Engineer: The target is a type II toxin-antitoxin system RelE/ParE family toxin from Robiginitomaculaceae.

Target sequence: MRRVKWAEKAEAEFLEAIDYISDDNPNAAEAVRQRIIETANLLGRRPIGRPGRMLNVYEKTVLKTSYILAYEVTDEEINIIRVIHSAQNWTPQNWPKD

Starting antibody Fv, numbered sequentially along each chain: VH: QVQLVQSGAEVKKPGSSVKVSCKASGGLSKVKKLSWVRQAPGQGLEWMGWIRTSRGKTNYAQKFQGRVIITADESSNTAYMELNSLKSEDTAVYYCAKQELIAELTPDDPSTYVLDIWGQGTMVTVSS VL: DIVLTQTPLSLPVSLGDQASISCRSSQSLLHSNGGTYVHWYLQKPGQSPKLLIYKTSNRASGVPDRFSGSGSGTDFTLKISRVEAEDLGVYFCSQYSQSLGFTFGAGTKLELK

Computed backbone of the complex, before any changes:
Amino acid sequence: MRRVKWAEKAEAEFLEAIDYISDDNPNAAEAVRQRIIETANLLGRRPIGRPGRMLNVYEKTVLKTSYILAYEVTDEEINIIRVIHSAQNWTPQNWPKD
Amino acid sequence: QVQLVQSGAEVKKPGSSVKVSCKASGGLSKVKKLSWVRQAPGQGLEWMGWIRTSRGKTNYAQKFQGRVIITADESSNTAYMELNSLKSEDTAVYYCAKQELIAELTPDDPSTYVLDIWGQGTMVTVSS
Amino acid sequence: DIVLTQTPLSLPVSLGDQASISCRSSQSLLHSNGGTYVHWYLQKPGQSPKLLIYKTSNRASGVPDRFSGSGSGTDFTLKISRVEAEDLGVYFCSQYSQSLGFTFGAGTKLELK
Repeated sequence: MRRVKWAEKAEAEFLEAIDYISDDNPNAAEAVRQRIIETANLLGRRPIGRPGRMLNVYEKTVLKTSYILAYEVTDEEINIIRVIHSAQNWTPQNWPKD
Repeated sequence: QVQLVQSGAEVKKPGSSVKVSCKASGGLSKVKKLSWVRQAPGQGLEWMGWIRTSRGKTNYAQKFQGRVIITADESSNTAYMELNSLKSEDTAVYYCAKQELIAELTPDDPSTYVLDIWGQGTMVTVSS
Repeated sequence: DIVLTQTPLSLPVSLGDQASISCRSSQSLLHSNGGTYVHWYLQKPGQSPKLLIYKTSNRASGVPDRFSGSGSGTDFTLKISRVEAEDLGVYFCSQYSQSLGFTFGAGTKLELK
């Protein structure tokens, strides 16, 4: 069981996503918030993601949302490094490098 | 880090309008959501509405719907609140405040909003 | 509609006293869309309000540990363990909900006897 932590950029992206959705649909914002966090916590218990487009970066789609978690894995930790909206058509060429 | 600096006091006649400015030092892009709150003399606080500064989307309190217009100009780092058809009961100090989302990393802890950075206030006096 | 009722409206104290301020909501604040908490603001004389406590019991940055908040359901309390001169002013409880936005109690003035 790995400890889940969040990089500063991932926390900022998480807050931005929830804040954005809440402008128009606060109930949906709360549902998305809950699903993102539950998915992140599940990564600490189970290897449910897949290798991402960047070296040493894994991805997990947050079910019933348009969001993807990008994360790093060590023996002891899951480090959530990005919260990405899937509609942005991410490719290796435009993948954020942090 | 962000400071909100408001325009100076105003004296208005009934039936007129007032437009109060709120400049974000350090940039309006760092104030993603901005609320306006007023306080009549000796009274409590009354929320008027918010704006999403990057998009111009607004949400107004029902009491002010139809009389208030909140805008933002990113090029000047300034938000504005305009209140129309002024009455004597609109005499108040008007504050802008940064609206901050509080969202926890625990699924059972629902999110909320607070007003964490406030401007210095702008006194608007409505008298004949 | 949610009404926040603060008691007392005026709280005279001596420096060093313990102070307790109550905020009662007309409805339970346990809503899924963010209406589940009370927040506290302090407005010192001649100043704008400042966030003091968020989500019932969390101190905002720079707020001393002599301030504590508690409560659930409809009943919420702000306590000051030892009142200092800088604590004088008006305390407002507040809530946020999707349907109402921000609503505020009428305020409690903490003042010297």

Analyst: All structures and binding outcomes here are computed estimates, and none has been measured.

Engineer: Does VH K32R raise, lower or preserve predicted binding?

Analyst: It preserves it. In CDR-H1, lysine forms a salt bridge with target E16, while arginine only grazes that residue. The bridge seems to contribute little, and the starting design stays.

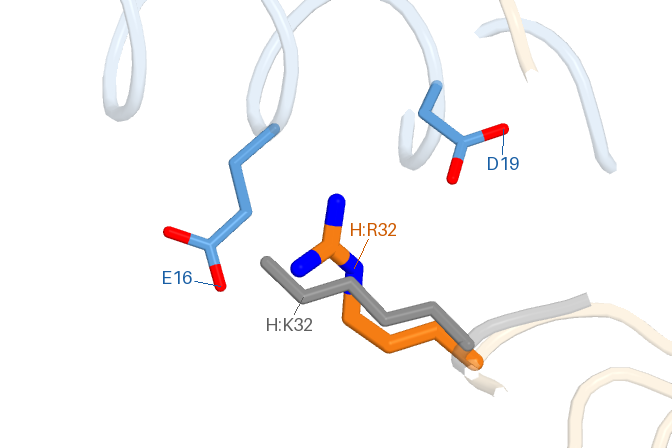
VH K32R beside target E16 and D19, with the old side chain gray, the new one orange and target residues blue. Dashes in these pictures mark polar contacts in a single prediction; a bond that most other predictions lack is treated as absent in the text.

Engineer: Does the VH R55K mutant gain or lose affinity?

Analyst: Neither; predicted affinity is conserved. This CDR-H2 position gives up a salt bridge with target D24 but packs against and hydrogen-bonds to target Y20, perhaps an even trade. R55 stays.

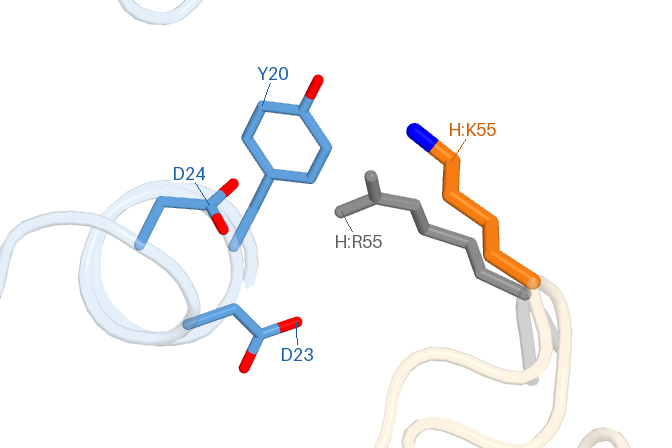
VH R55K with target Y20, D23 and D24.

Engineer: Would VH R52K with VH Y113V disrupt binding?

Analyst: Yes, predicted binding is severely disrupted, and no reliable pose emerges. In CDR-H2, R52 bridges target D19 and D23 and hydrogen-bonds to the D19 backbone. In CDR-H3, Y113 rests on D19 and hydrogen-bonds to it and target S22. Lysine has fewer hydrogen-bond donors and valine lacks the ring and hydroxyl, so either change could be responsible. Both are dropped.

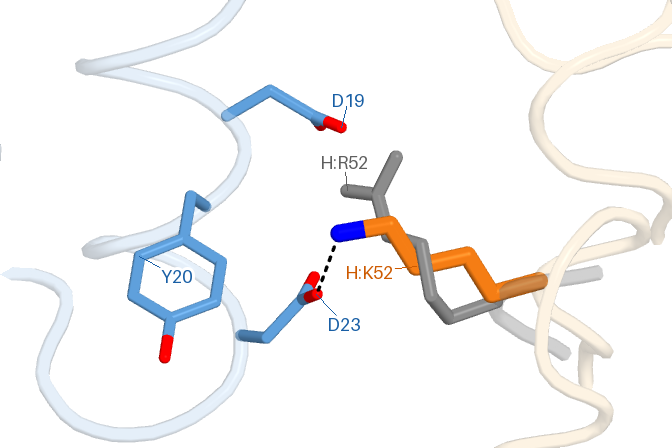
VH R52K with target D19, Y20 and D23.

Engineer: Is VH K32N plus VH K33N expected to increase affinity?

Analyst: No, a large decrease is expected, with the pose too uncertain to interpret. The CDR-H1 lysines pair with target E16 and D23 respectively, and short, neutral asparagines cannot form salt bridges. Since the E16 bridge looks dispensable, I suspect the loss of K33 or of both charges together. The lysines stay.

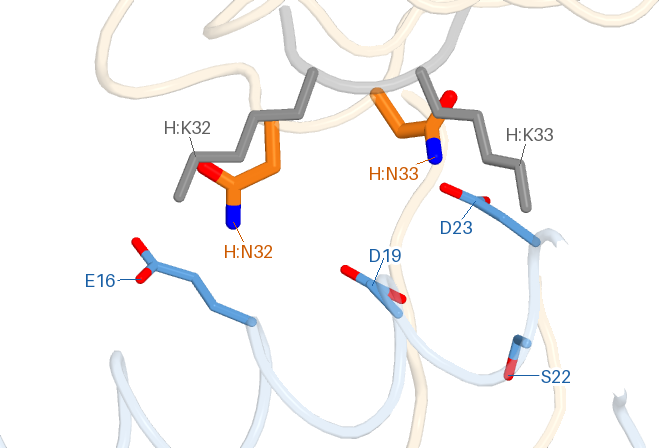
VH K32N and K33N with target E16, D19, S22 and D23.

Engineer: True or false: VH K32R with VH D109E binds about as well as the best design so far?

Analyst: True, as modelled. Arginine here packs against target E16 and keeps the salt bridge. In CDR-H3, glutamate retains aspartate's backbone hydrogen bond to target R33. With the charges and these bonds conserved, neither change is adopted.

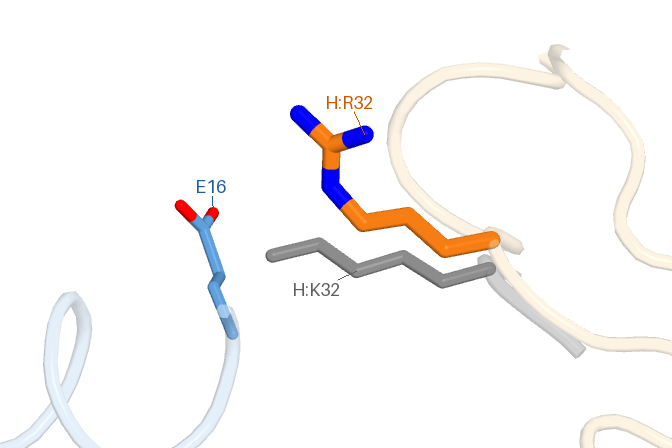
VH K32R with target E16.

Engineer: What does VH D109N do to binding?

Analyst: It is predicted to preserve it. The backbone bond to target R33 survives, suggesting that this position needs no negative charge. The bridge from VH K32 to target E16 also disappears at no evident cost. D109 stays.

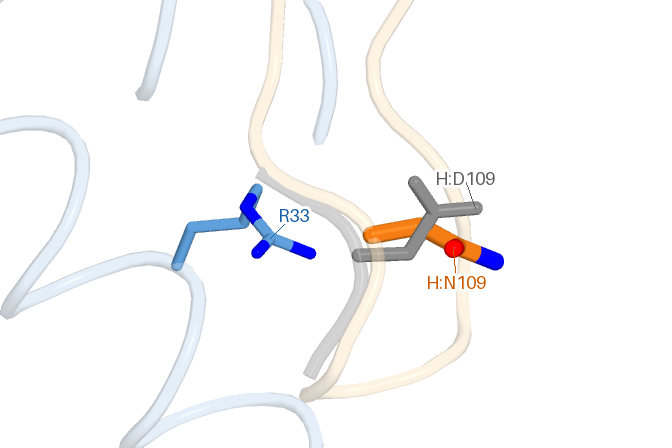
VH D109N with target R33.

Engineer: Does combining VH K57N and VH E104R gain or lose affinity?

Analyst: It loses predicted affinity, so neither is kept. In CDR-H2, K57 lies against target D23 and D24 and bridges to D24; asparagine manages only a hydrogen bond to D23. Position 104 in CDR-H3 keeps its backbone bond to target R33, but now brings a like charge near it. Either could hurt. Packing on target D19 also shifts from VH Y113 to VH R52.

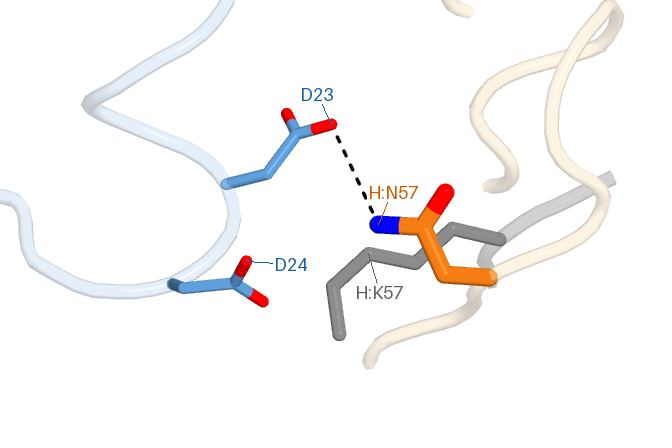
VH K57N with target D23 and D24.

Engineer: Would VL N33H disrupt binding?

Analyst: No, modelled binding looks undisturbed. This CDR-L1 asparagine only brushes target P26, N27 and E30, and histidine makes no lasting contact, so there is apparently little to lose. The starting design remains.

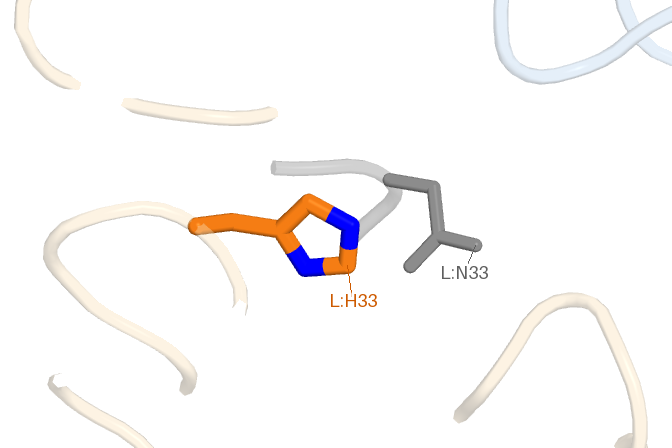
VL N33H, with the old binder laid onto the new pose and no target residue close enough to draw.

Engineer: Should we expect VH A103L to increase affinity?

Analyst: Yes, an increase is expected. In CDR-H3, alanine hardly reaches target F14, L15 and R33. Leucine packs against all three and target I18, probably filling space over a largely hydrophobic helical surface. This becomes the best design so far.

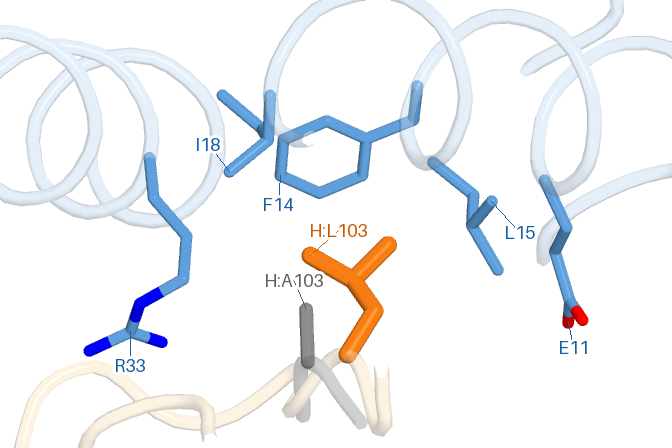
VH A103L with target E11, F14, L15, I18 and R33.

Engineer: Adding VH L105V leaves binding about the same. True or false?

Analyst: False; it is predicted to bind worse. This CDR-H3 leucine contacts target W6, on a strand, and E11 and F14, on a helix. Valine retains only F14. It is also hydrophobic but apparently too short, so L105 stays.

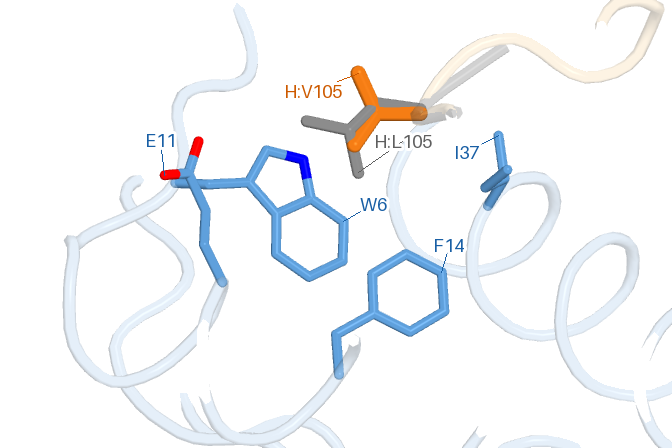
VH L105V with target W6, E11, F14 and I37.

Engineer: Do VH E104S and VH P107L together raise, lower or preserve binding?

Analyst: They raise predicted binding. Both CDR-H3 positions keep their backbone bonds to target R33, although VH D109 loses its own. Proline packs only on target I37, whereas leucine also covers Q34 and E38. That broader contact is a plausible cause, but serine's share cannot be separated. Both join L103 in the best design so far.

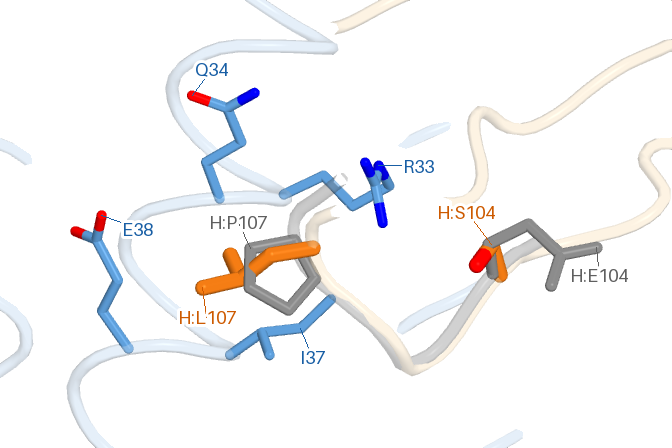
VH E104S and P107L with target R33, Q34, I37 and E38.

Engineer: Does VH T106I gain or lose affinity against that design?

Analyst: Neither, by prediction. Both residues bond to target R33 through the CDR-H3 backbone, and isoleucine adds no packing. Extra hydrophobicity presumably helps only where it meets the target. T106 stays.

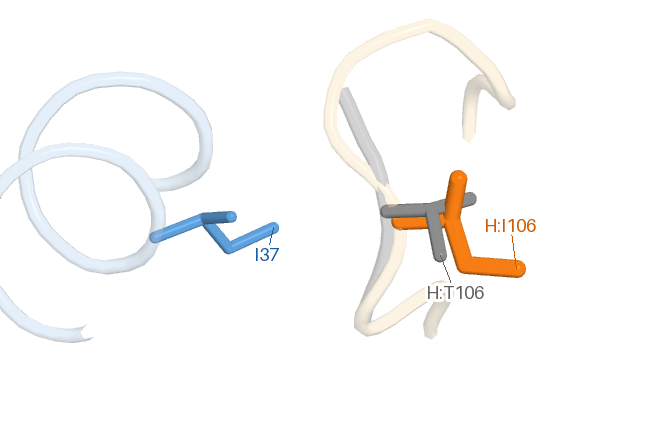
VH T106I with target I37.

Engineer: Would VH L101W with VH L107R disrupt binding?

Analyst: Yes, a large loss is predicted. In CDR-H3, tryptophan keeps leucine's contacts with target L15, I18 and D19 and adds S22, while VH Y113 stops packing on D19. Arginine gains a salt bridge with target E38 but loses I37. Crowding at 101 or lost hydrophobic contact at 107 could outweigh the new interactions. Both leucines stay.

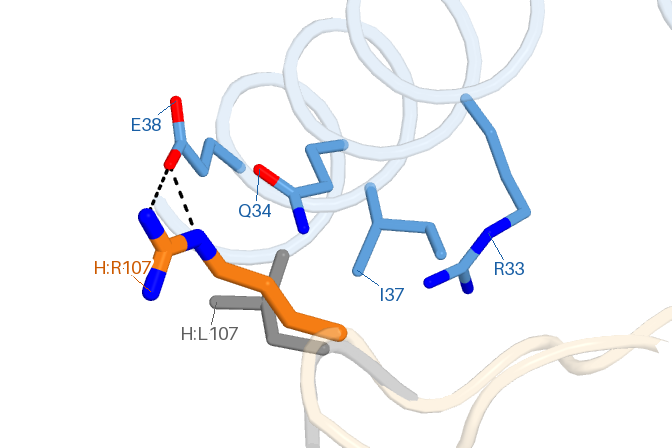
VH L107R with target R33, Q34, I37 and E38.

Engineer: Is VH K32R expected to increase affinity in the best design so far?

Analyst: No, no change is expected. Both side chains form the salt bridge with target E16, so they look interchangeable with the altered CDR-H3 too. Lysine stays.

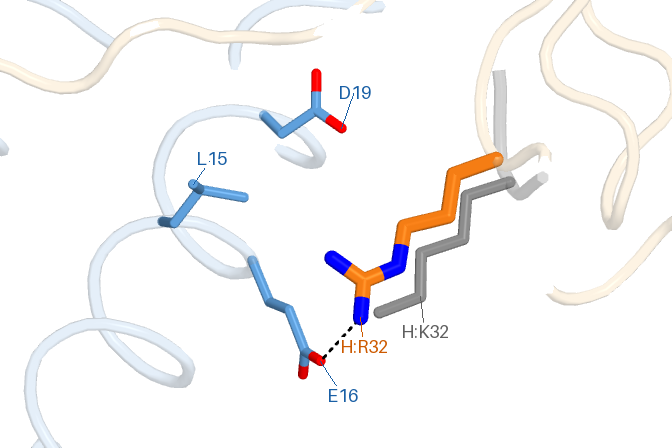
VH K32R with target L15, E16 and D19.

Engineer: True or false: the VH K33R mutant binds about equally well?

Analyst: True, according to the prediction. Arginine keeps the bridge to target D23 and adds one to D19, but VH Y113 loses its hydrogen bond to target S22. These may cancel out, and K33 remains.

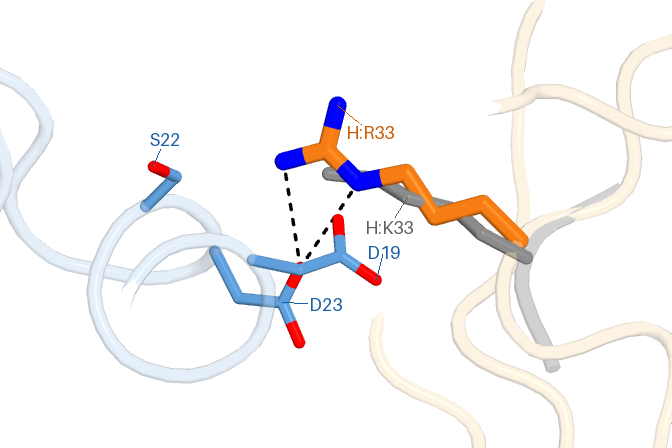
VH K33R with target D19, S22 and D23.

Engineer: How does VH K32R with VL N33V affect binding?

Analyst: Predicted binding is preserved. Arginine retains the bridge to target E16 and packs against it. The VL position trades a faint contact with target E30 for one with N27, still looking peripheral. Neither change is carried forward.

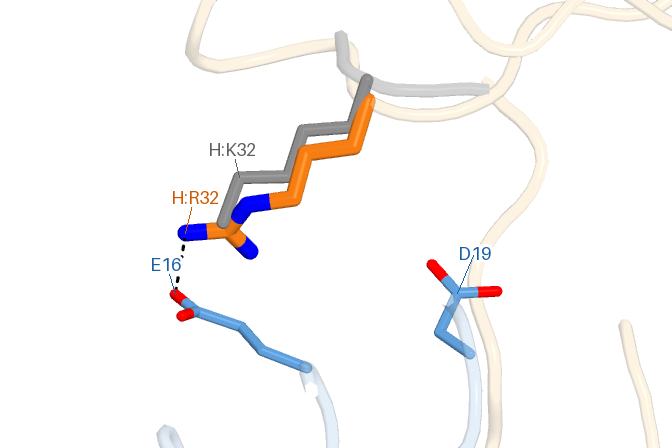
VH K32R with target E16 and D19.

Engineer: Does VH R55Y with VH L103G gain or lose affinity?

Analyst: It loses predicted affinity. By now R55 packs on target Y20 and bridges D23 and D24; tyrosine keeps Y20 but replaces the bridges with a hydrogen bond to D23. Glycine gives up leucine's packing on target F14, L15, I18 and R33, merely skimming L15. That fits leucine's advantage over alanine, though the lost bridges may contribute. Both changes are dropped.

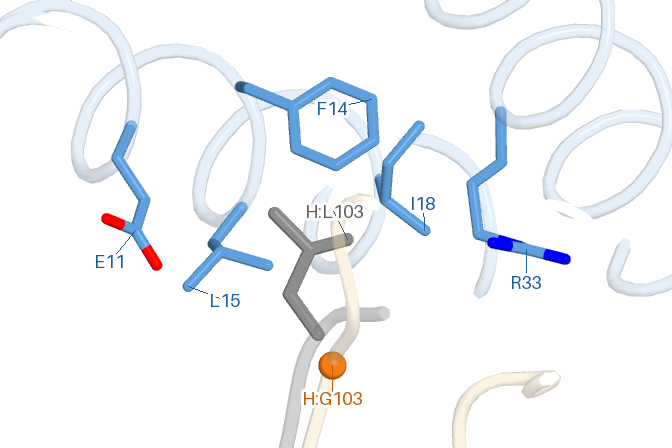
VH L103G with target E11, F14, L15, I18 and R33.

Engineer: Which design is best overall?

Analyst: The one with VH A103L, E104S and P107L. It has a confidently modelled interface and is predicted to bind far better than the start.

Final sequence: VH: QVQLVQSGAEVKKPGSSVKVSCKASGGLSKVKKLSWVRQAPGQGLEWMGWIRTSRGKTNYAQKFQGRVIITADESSNTAYMELNSLKSEDTAVYYCAKQELILSLTLDDPSTYVLDIWGQGTMVTVSS VL: DIVLTQTPLSLPVSLGDQASISCRSSQSLLHSNGGTYVHWYLQKPGQSPKLLIYKTSNRASGVPDRFSGSGSGTDFTLKISRVEAEDLGVYFCSQYSQSLGFTFGAGTKLELK

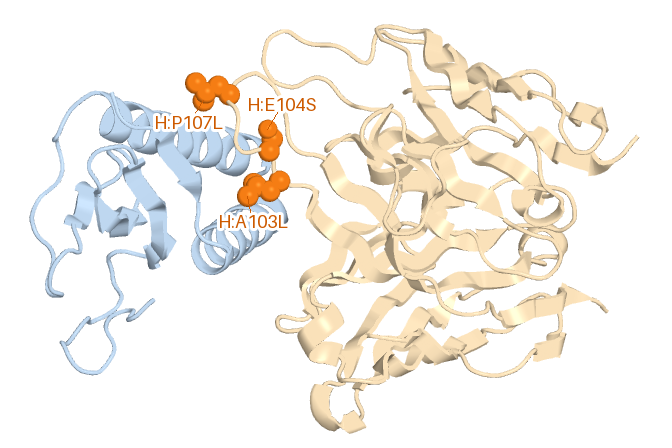
The final complex, with the target pale blue, the binder pale orange and side chains that differ from the start as orange spheres.

Engineer: What does this target want from a binder?

Analyst: The predictions favor leucine-sized hydrophobic side chains in CDR-H3: VH L101 on target L15, I18 and D19; L103 on F14, L15, I18 and R33; L105 on W6, E11 and F14; and L107 on Q34, I37 and E38. The loop's backbone also holds target R33.

For the acidic patch of target D19, D23 and D24, they favor positive side chains at VH 33, 52, 55 and 57, with VH W50 packing on D23 and VH Y113 bonding to D19 and S22. Support for individual residues here is weaker, because the losses come from paired changes. VL Q98 rests on target P26, while VH 32, 106 and 109 and VL 33 tolerate the single changes tried.

They argue against shrinking VH 103 or 105, neutralizing both CDR-H1 lysines, and the VH pairs R52K with Y113V, K57N with E104R, and L101W with L107R. An extra salt bridge does not by itself assure better predicted binding.